How does an antibody grip a mostly helical surface where exposed hydrophobic side chains lie beside acidic ones? Covering the first releases ordered water, but covering the second costs energy unless they find polar partners. Our target is a carrier domain-containing protein from Nitrobacter, and our binder is an antibody Fv.

Target: MKDASKSEVELASLILGYLCEAAPDQAASLTVDAKILDVIDSFSFVEMFGFIEAERGAAIDLSKAGPQDLETVQSFARFLSRI

Starting binder: VH: QVQLQQSDAELVKPGASVKISCKASGYTFTGYYMHWAKQKPEQGLEWIGYIYPGSGNTKYNEKFKGKATLTADKSSSTAYMQLNSLTSEDSAVYFCKRRTPTHWGQGTTLTVSS VL: DIQMTQSPASLSVSVGETVTITCRASENILNLLAWYQQKQGKSPQLLVYAAANLGDGVPSRFSGSGSGTQYSLKINSLQSEDFGSYYCQHYFPSNYTFGGGTRLEIK

Predicted starting complex, target first:
Amino acid sequence: MKDASKSEVELASLILGYLCEAAPDQAASLTVDAKILDVIDSFSFVEMFGFIEAERGAAIDLSKAGPQDLETVQSFARFLSRI
Amino acid sequence: QVQLQQSDAELVKPGASVKISCKASGYTFTGYYMHWAKQKPEQGLEWIGYIYPGSGNTKYNEKFKGKATLTADKSSSTAYMQLNSLTSEDSAVYFCKRRTPTHWGQGTTLTVSS
Amino acid sequence: DIQMTQSPASLSVSVGETVTITCRASENILNLLAWYQQKQGKSPQLLVYAAANLGDGVPSRFSGSGSGTQYSLKINSLQSEDFGSYYCQHYFPSNYTFGGGTRLEIK
């Protein structure tokens, strides 16, 4: 069962926190509009995915995502909040 | 500069256990996932699993659950893979790898022979 | 588990030829696919990530392409140093499976 207690805002904060640690030189300019793959590469994106699964306590079914769901911090957080 | 220095080749008997080490230097060990892979002679590569040394979180290929155990020692910046209940099928070269930025260890040859 | 089918298993070609190696995934992997080159007795080295992005220092004669379940590595104007083994690996969050490999040999 999905943990409905994590909101889009909370998920966005987890994602931003990860990105700030992964790219500290960009941290001050990162917002929910940031394009994730402009900040980290796809290898690191997949590693962030594992971090988020651990924080959610639930697996993420990435097969339900379209390309735009993975584009920005906001779109990814919104996707995660619905599943 | 990044280095992943693996332990020396091992020759062991069936039924034994072995622990292969991978010492990291030149980067923050706790901040990057460490992957392990197996390569038998004349065969392809198999992904074994990973560990995130910062938290100790692991994930295993189902084929290697019960066979391999991944650990990390933060104080020595060293990742370990223990292989249990060795058989001749475990004879292979084993690699540690940081996936991003990509860097491979030099490989450790394990020979299981009676 | 996502299976990777790599073809051909081996290929005998001459310097200067163009080579294409393919990998098919059993499920959509959203371009989360890498290609590695391995010379005999050496560790693998990254060629391509995210299906089409060249790794640092990789010659432009290498290119990756594909999407969904079908991916290819192309080597244009093959050089003598390109002989060896090639592997794809998906990194879609599951089992991170390698393809079976392609041995590229001098004809």

Every structure and every effect on binding here is a model's informed guess, not a measurement. Binder residues carry HC or LC, for heavy or light chain, and are numbered sequentially along each chain. Residues without a prefix belong to the target. Each variant is built on and compared with the reference, the best design so far.

## Variant 1

LC L32 in CDR-L1 rests on V46. LC Y91 in CDR-L3 hydrogen-bonds to S42 and lies against S42, F43 and V46. Do LC L32V and LC Y91F render the binder less effective?

Prediction: Yes, far less effective. No reliable complex emerges. Losing the tyrosine hydroxyl or shortening the leucine could each be responsible.

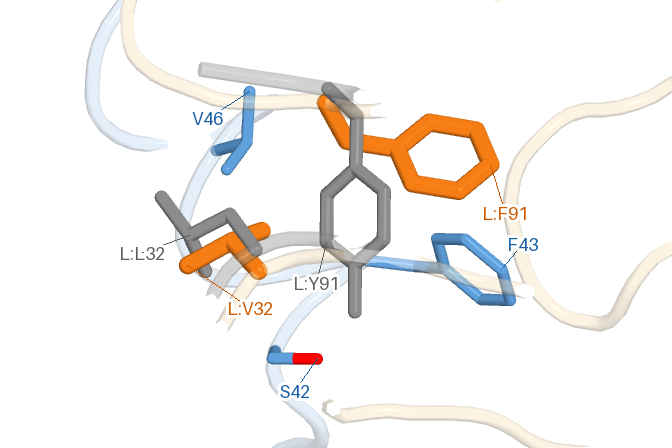
LC Y91F and LC L32V overlaid on the reference pose near S42, F43 and V46, with old side chains gray, new ones orange and target residues blue. The close-ups each come from a single predicted structure, whose polar contacts are dashed; the text counts only contacts that most of the models share.

## Variant 2

HC S55 in CDR-H2 has no steady partner, HC T102 in CDR-H3 grazes F43, and LC F92 in CDR-L3 touches L62. If we introduce HC S55R, HC T102V and LC F92W, does binding go down?

Prediction: Yes, it drops sharply. The binder finds no convincing placement. Tryptophan may be too bulky beside L62, but three simultaneous substitutions obscure the cause.

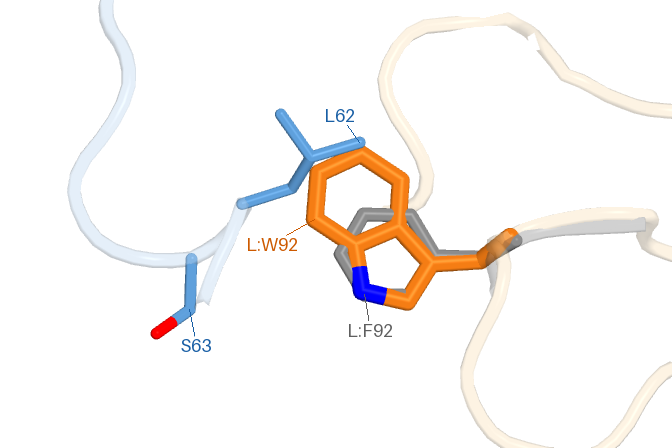
LC F92W beside L62 and S63.

## Variant 3

HC Y33 in CDR-H1 lies against E47 and hydrogen-bonds to its backbone. Is HC Y33K better, worse or a tie?

Prediction: Much worse. The docking becomes uncertain. Lysine could in principle pair with glutamate, but its flexible chain probably cannot replace a flat ring's packing.

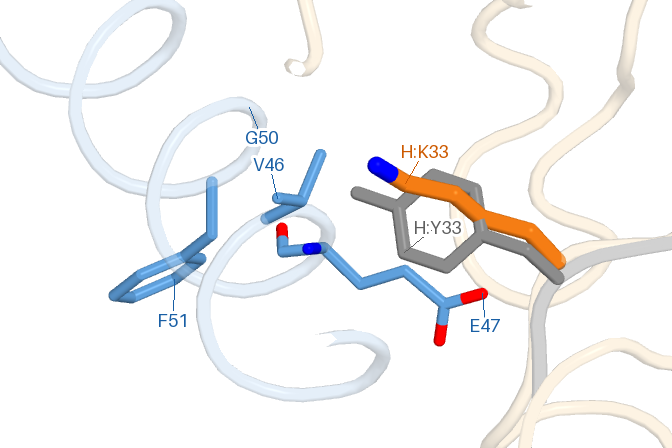
HC Y33K overlaid on the reference pose near V46, E47, G50 and F51.

## Variant 4

HC Y33 contacts E47, HC S55 is unengaged, and HC N57 in CDR-H2 brushes A54. With HC Y33F, HC S55R and HC N57Y, does the binder hold on as well as before?

Prediction: Yes, and even better. HC F33 packs against E47 and F51, HC R55 forms a salt bridge with E55, and HC Y57 covers F51 and A54 while hydrogen-bonding to E55. Longer CDR-H2 side chains seem to extend the interface, though the credit cannot be divided. This becomes the reference.

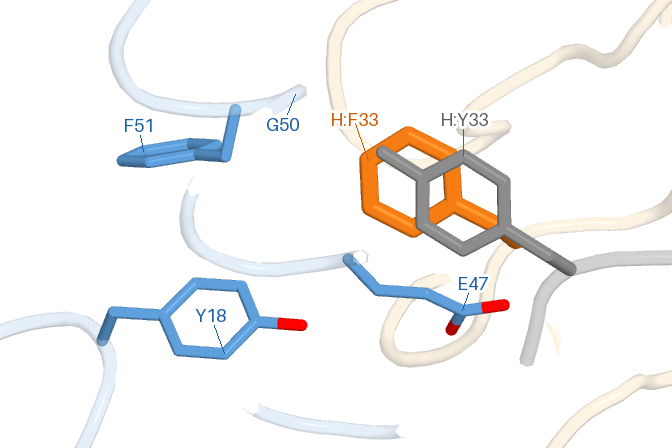
HC Y33F with Y18, E47, G50 and F51.

## Variant 5

In CDR-H3, HC T100 touches F43 and S44, while HC P101 has no lasting contact. Is there any binding benefit from HC T100V with HC P101G?

Prediction: Yes, a benefit. HC V100 sits on F43, and its backbone hydrogen-bonds to E47. HC R99 switches its salt bridge from E47 to D41, while HC Y52 and HC R55 reach E21. Valine may suit the aromatic ring better, and glycine may let the loop resettle. Both are carried forward.

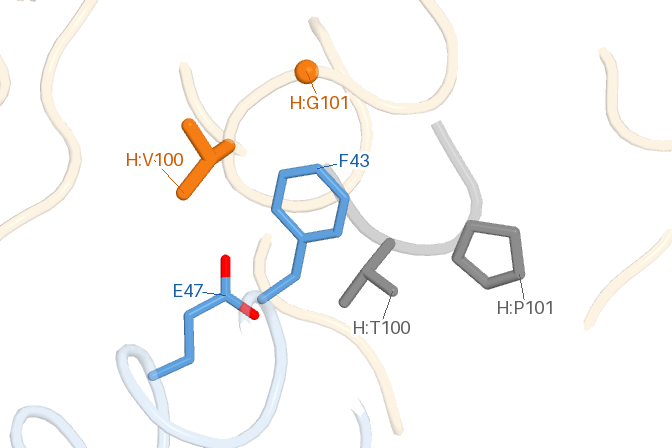
HC T100V and HC P101G near F43 and E47, with the old binder overlaid on the new pose.

## Variant 6

LC L32 still touches V46, and LC Y91 still meets S42, F43 and V46, hydrogen-bonding to the serine. Would you expect LC L32V with LC Y91F to destabilise this reference's complex?

Prediction: Yes, it is likely destabilised severely. Again there is no dependable pose, so the HC gains apparently cannot compensate for this pair.

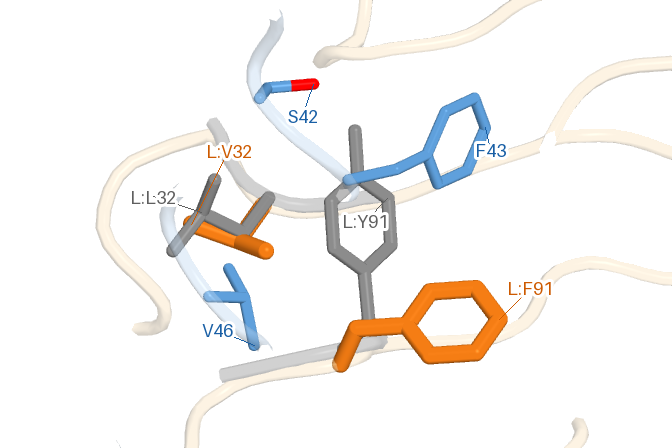
LC Y91F and LC L32V overlaid on the reference pose around S42, F43 and V46.

## Variant 7

HC Y50 in CDR-H2 just reaches G50, and HC T102 now presses on F43. Do HC Y50Q and HC T102V make the binder less effective?

Prediction: No, more effective. HC Q50 has no steady partner, and HC V102 stays on F43. The binder shifts: HC Y32 meets E47, and HC F33 trades F51 for G50 and a backbone hydrogen bond to E47. Hydrogen bonds from HC H35 to E47 and HC Y52 to E21 disappear. Removing a bulky ring may allow this reseating, or valine may better suit F43. Both stay in the reference.

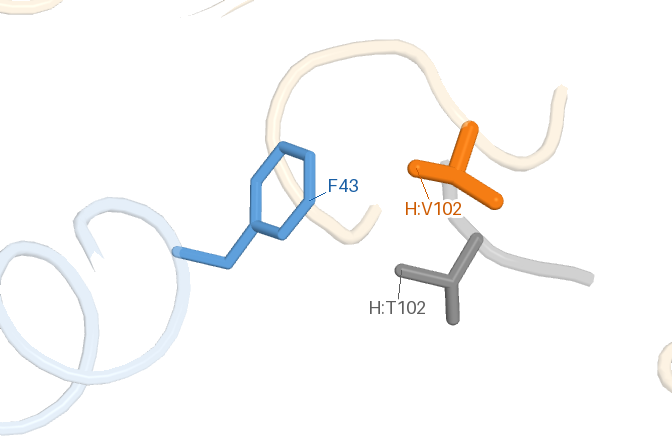
HC T102V next to F43.

## Variant 8

HC Y57 now spans E53, A54, G57 and A58, and framework residue LC Y49 leans on F43. If we introduce HC Y57R and LC Y49I, does binding go down?

Prediction: Yes, it drops steeply. HC R57 keeps only A54, and LC I49 touches D41 and F43. The pose moves, pulling LC L30 off P67 and L70. Arginine finds no salt bridge and seems a poor replacement for the broad ring, though the isoleucine may also contribute.

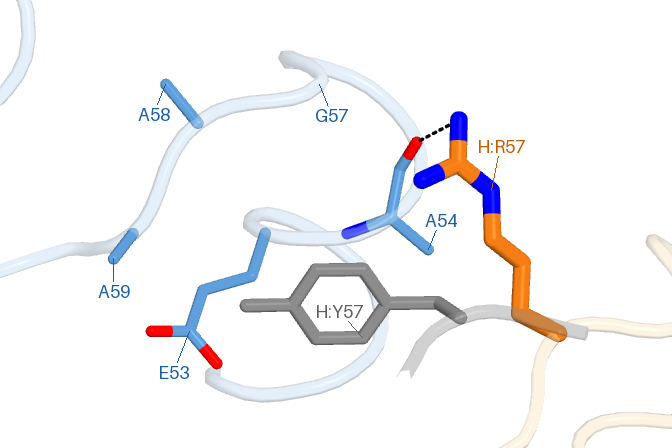
HC Y57R with E53, A54, G57, A58 and A59.

## Variant 9

HC K59 in CDR-H2 forms a salt bridge with E53, and LC P93 in CDR-L3 nestles against F49 and L62. How would you tag HC K59D with LC P93W: better, worse or tie?

Prediction: Far worse. The model cannot place the binder with confidence. Aspartate plausibly repels E53, and tryptophan may overfill the proline's space.

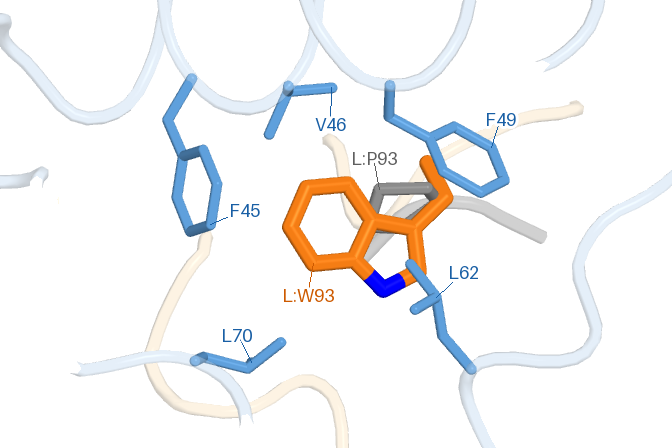
LC P93W among F45, V46, F49, L62 and L70.

## Variant 10

LC E27 in CDR-L1 skims S63, while LC Y91 packs against S42 and V46 and hydrogen-bonds to S42. Does the variant with LC E27L and LC Y91W hold on as well as before?

Prediction: No, it holds on less well. LC L27 finds no partner. LC W91 covers F43 and V46 but loses S42, and HC V100 leaves F43. As with phenylalanine here, the missing hydroxyl is a suspect, though neither replacement is tested alone.

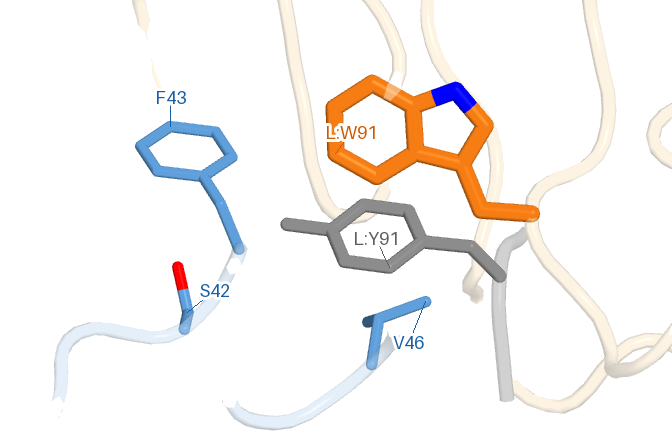
LC Y91W facing S42, F43 and V46.

## Variant 11

HC V100 rests on F43. Does HC V100K bring any binding benefit?

Prediction: No benefit, no harm. The lysine only grazes S44 and E47, without a salt bridge. LC L46 and LC Y91 pick up F43, perhaps offsetting the lost valine contact. The reference keeps valine.

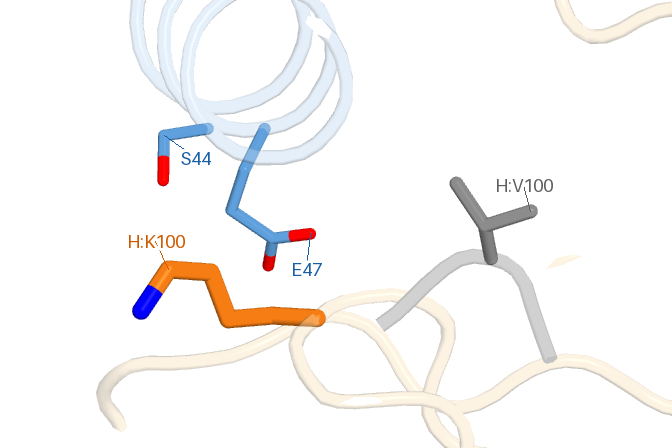
HC V100K near S44 and E47, with the old binder overlaid on the new pose.

## Variant 12

HC R99 in CDR-H3 forms a salt bridge with D41 and lies against F43. Would you expect HC R99G to destabilise the complex?

Prediction: No, the complex is likely stabilised. Glycine scarcely touches E47, and HC V102 leaves F43, but LC L46 and LC Y91 gain F43 while LC P93 gains V46. Those same gains accompany the tie in variant 11, so they cannot be the whole explanation. Arginine's bulk may cost more than its salt bridge returns. Glycine enters the reference.

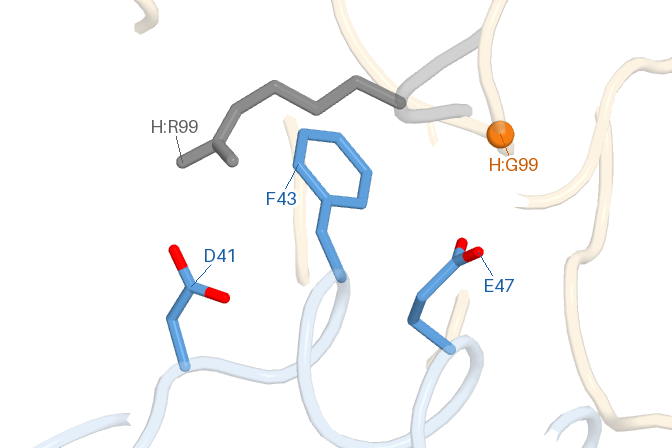
HC R99G with D41, F43 and E47.

## Variant 13

HC V100 contacts F43, and LC F92 contacts L62. Do HC V100K and LC F92W leave the binder less effective?

Prediction: Yes, much less effective. Lysine moves to S44, tryptophan stays on L62, and the shifted binder loses contacts with V46, E47 and F51. Tryptophan, also present in variant 2, is a suspect, but the lysine's earlier tie predates HC R99G and may no longer apply.

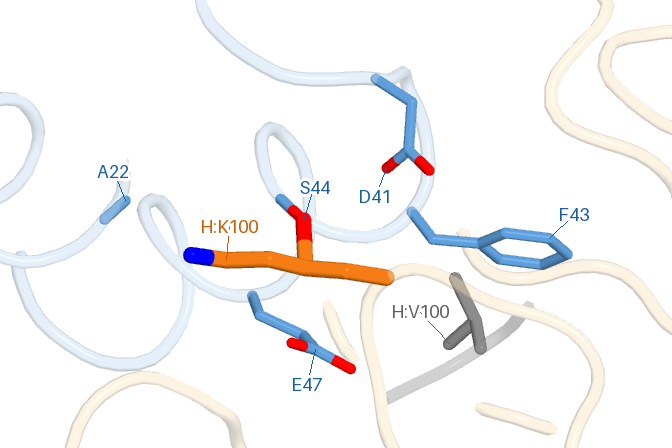
HC V100K near A22, D41, F43, S44 and E47, with the old binder overlaid on the new pose.

## Variant 14

HC G54 in CDR-H2 has no regular partner, and HC V100 sits on F43. With HC G54R and HC V100K, does binding go down?

Prediction: Yes, it falls a long way. Arginine hardly reaches E55, while lysine lies against Y18, S44 and E47. The binder moves, and HC Y57 loses A58 and its hydrogen bond to the A59 backbone. Replacing glycine may distort CDR-H2, although the lysine could share responsibility.

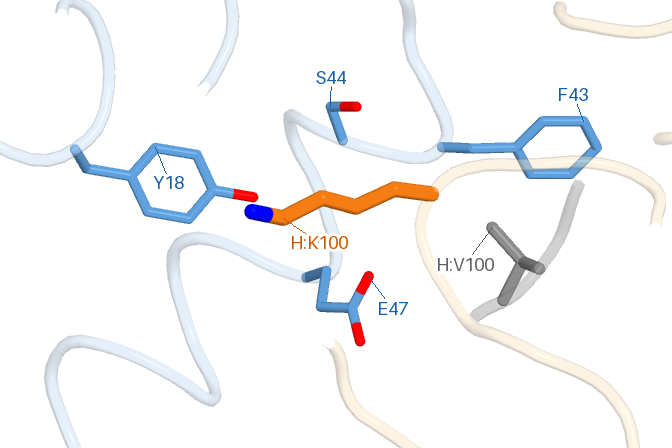
HC V100K near Y18, F43, S44 and E47, with the old binder overlaid on the new pose.

## Variant 15

HC V100 touches F43, and LC P93 fits against V46, F49 and L62. Is HC V100K with LC P93I better, worse or a tie?

Prediction: Worse, by a wide margin. Lysine contacts F43 and S44, but isoleucine retains only L62, and CDR-H2 loses contacts as the pose changes. Hydrophobicity alone may not replace proline's compact, rigid ring, though the lysine again clouds the comparison.

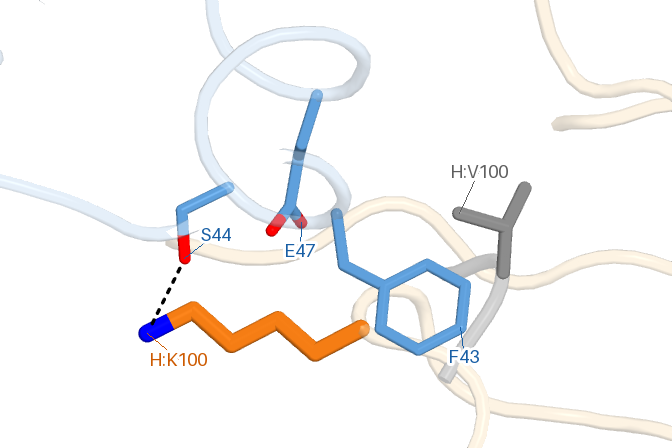
HC V100K near F43, S44 and E47, with the old binder overlaid on the new pose.

## Variant 16

HC V100 packs against F43, which HC G101 only brushes. Does the binder hold on as well with HC V100P and HC G101K?

Prediction: No, it holds on far less well. Proline touches F43 and E47, and lysine grazes F43. These contacts do not explain the loss; restricting the loop's backbone is one possibility.

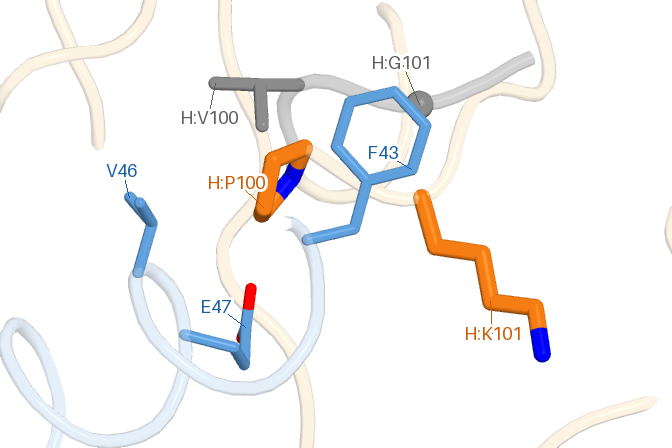
HC V100P and HC G101K beside F43, V46 and E47.

## Variant 17

HC F33 covers E47 and G50, with a backbone hydrogen bond to E47. LC L30 in CDR-L1 touches P67. Is there any binding benefit from HC F33K with LC L30Q?

Prediction: None; the pair is a serious liability. No trustworthy pose remains. Both substitutions make a hydrophobic contact residue polar, and variant 3 suggests that the lysine could be enough.

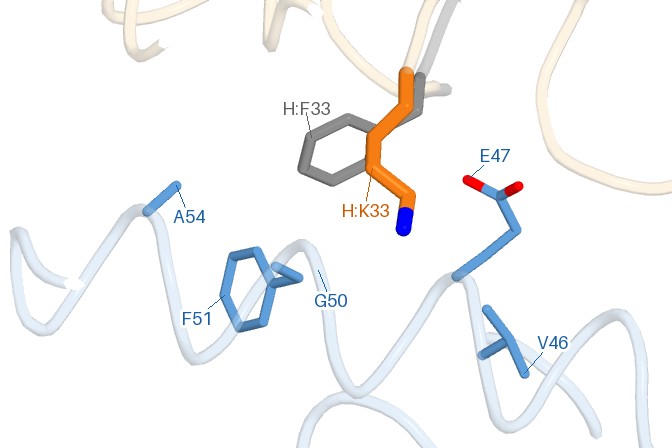
HC F33K with V46, E47, G50, F51 and A54.

## Variant 18

LC L32 lightly touches S42 and V46, and LC P93 meets V46, F49 and L62. Would you expect LC L32P with LC P93Y to destabilise the complex?

Prediction: Yes, it is likely destabilised greatly. The binder has no well-defined position. A new proline may bend CDR-L1, while tyrosine may crowd the hydrophobic patch.

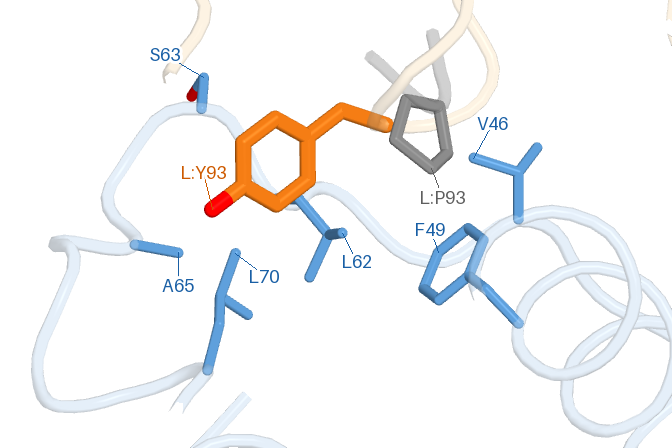
LC P93Y overlaid on the reference pose near V46, F49, L62, S63, A65 and L70.

## What this target asks of a binder

The best design is variant 12, predicted to bind far better than the start and with a confidently modelled interface. Its substitutions are all in the HC: Y33F, Y50Q, S55R, N57Y, R99G, T100V, P101G and T102V.

Final binder: VH: QVQLQQSDAELVKPGASVKISCKASGYTFTGYFMHWAKQKPEQGLEWIGQIYPGRGYTKYNEKFKGKATLTADKSSSTAYMQLNSLTSEDSAVYFCKRGVGVHWGQGTTLTVSS VL: DIQMTQSPASLSVSVGETVTITCRASENILNLLAWYQQKQGKSPQLLVYAAANLGDGVPSRFSGSGSGTQYSLKINSLQSEDFGSYYCQHYFPSNYTFGGGTRLEIK

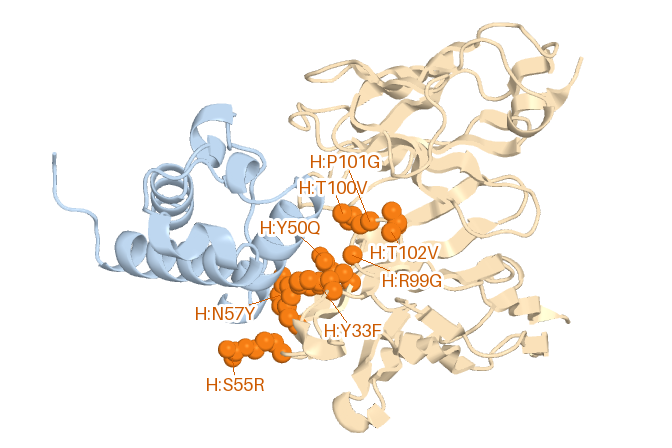
The final complex, with the target pale blue, the binder pale orange and side chains that differ from the start as orange spheres.

The predictions favor close hydrophobic packing around F43, V46, F49 and L62. HC V100, LC L46, LC Y49 and LC Y91 surround F43, with the last also hydrogen-bonding to S42. LC Y96 covers V46, LC F92 covers L62, and compact LC P93 touches V46, F49 and L62. LC L30 adds a contact with P67.

From E47 to A59, they favor aromatic rings at HC positions 32, 33, 52 and 57, flanked by HC R55 and HC K59 pairing with E55 and E53. In CDR-H3 they favor small side chains, including glycine at HC 99 even at the price of a salt bridge.

They argue most directly against lysine at HC 33. With less certainty, since these substitutions come in combinations, they discourage replacing LC Y91 or HC Y57, enlarging LC F92 or LC P93, reversing the charge of HC K59, and adding positive charge merely because an acidic residue is nearby.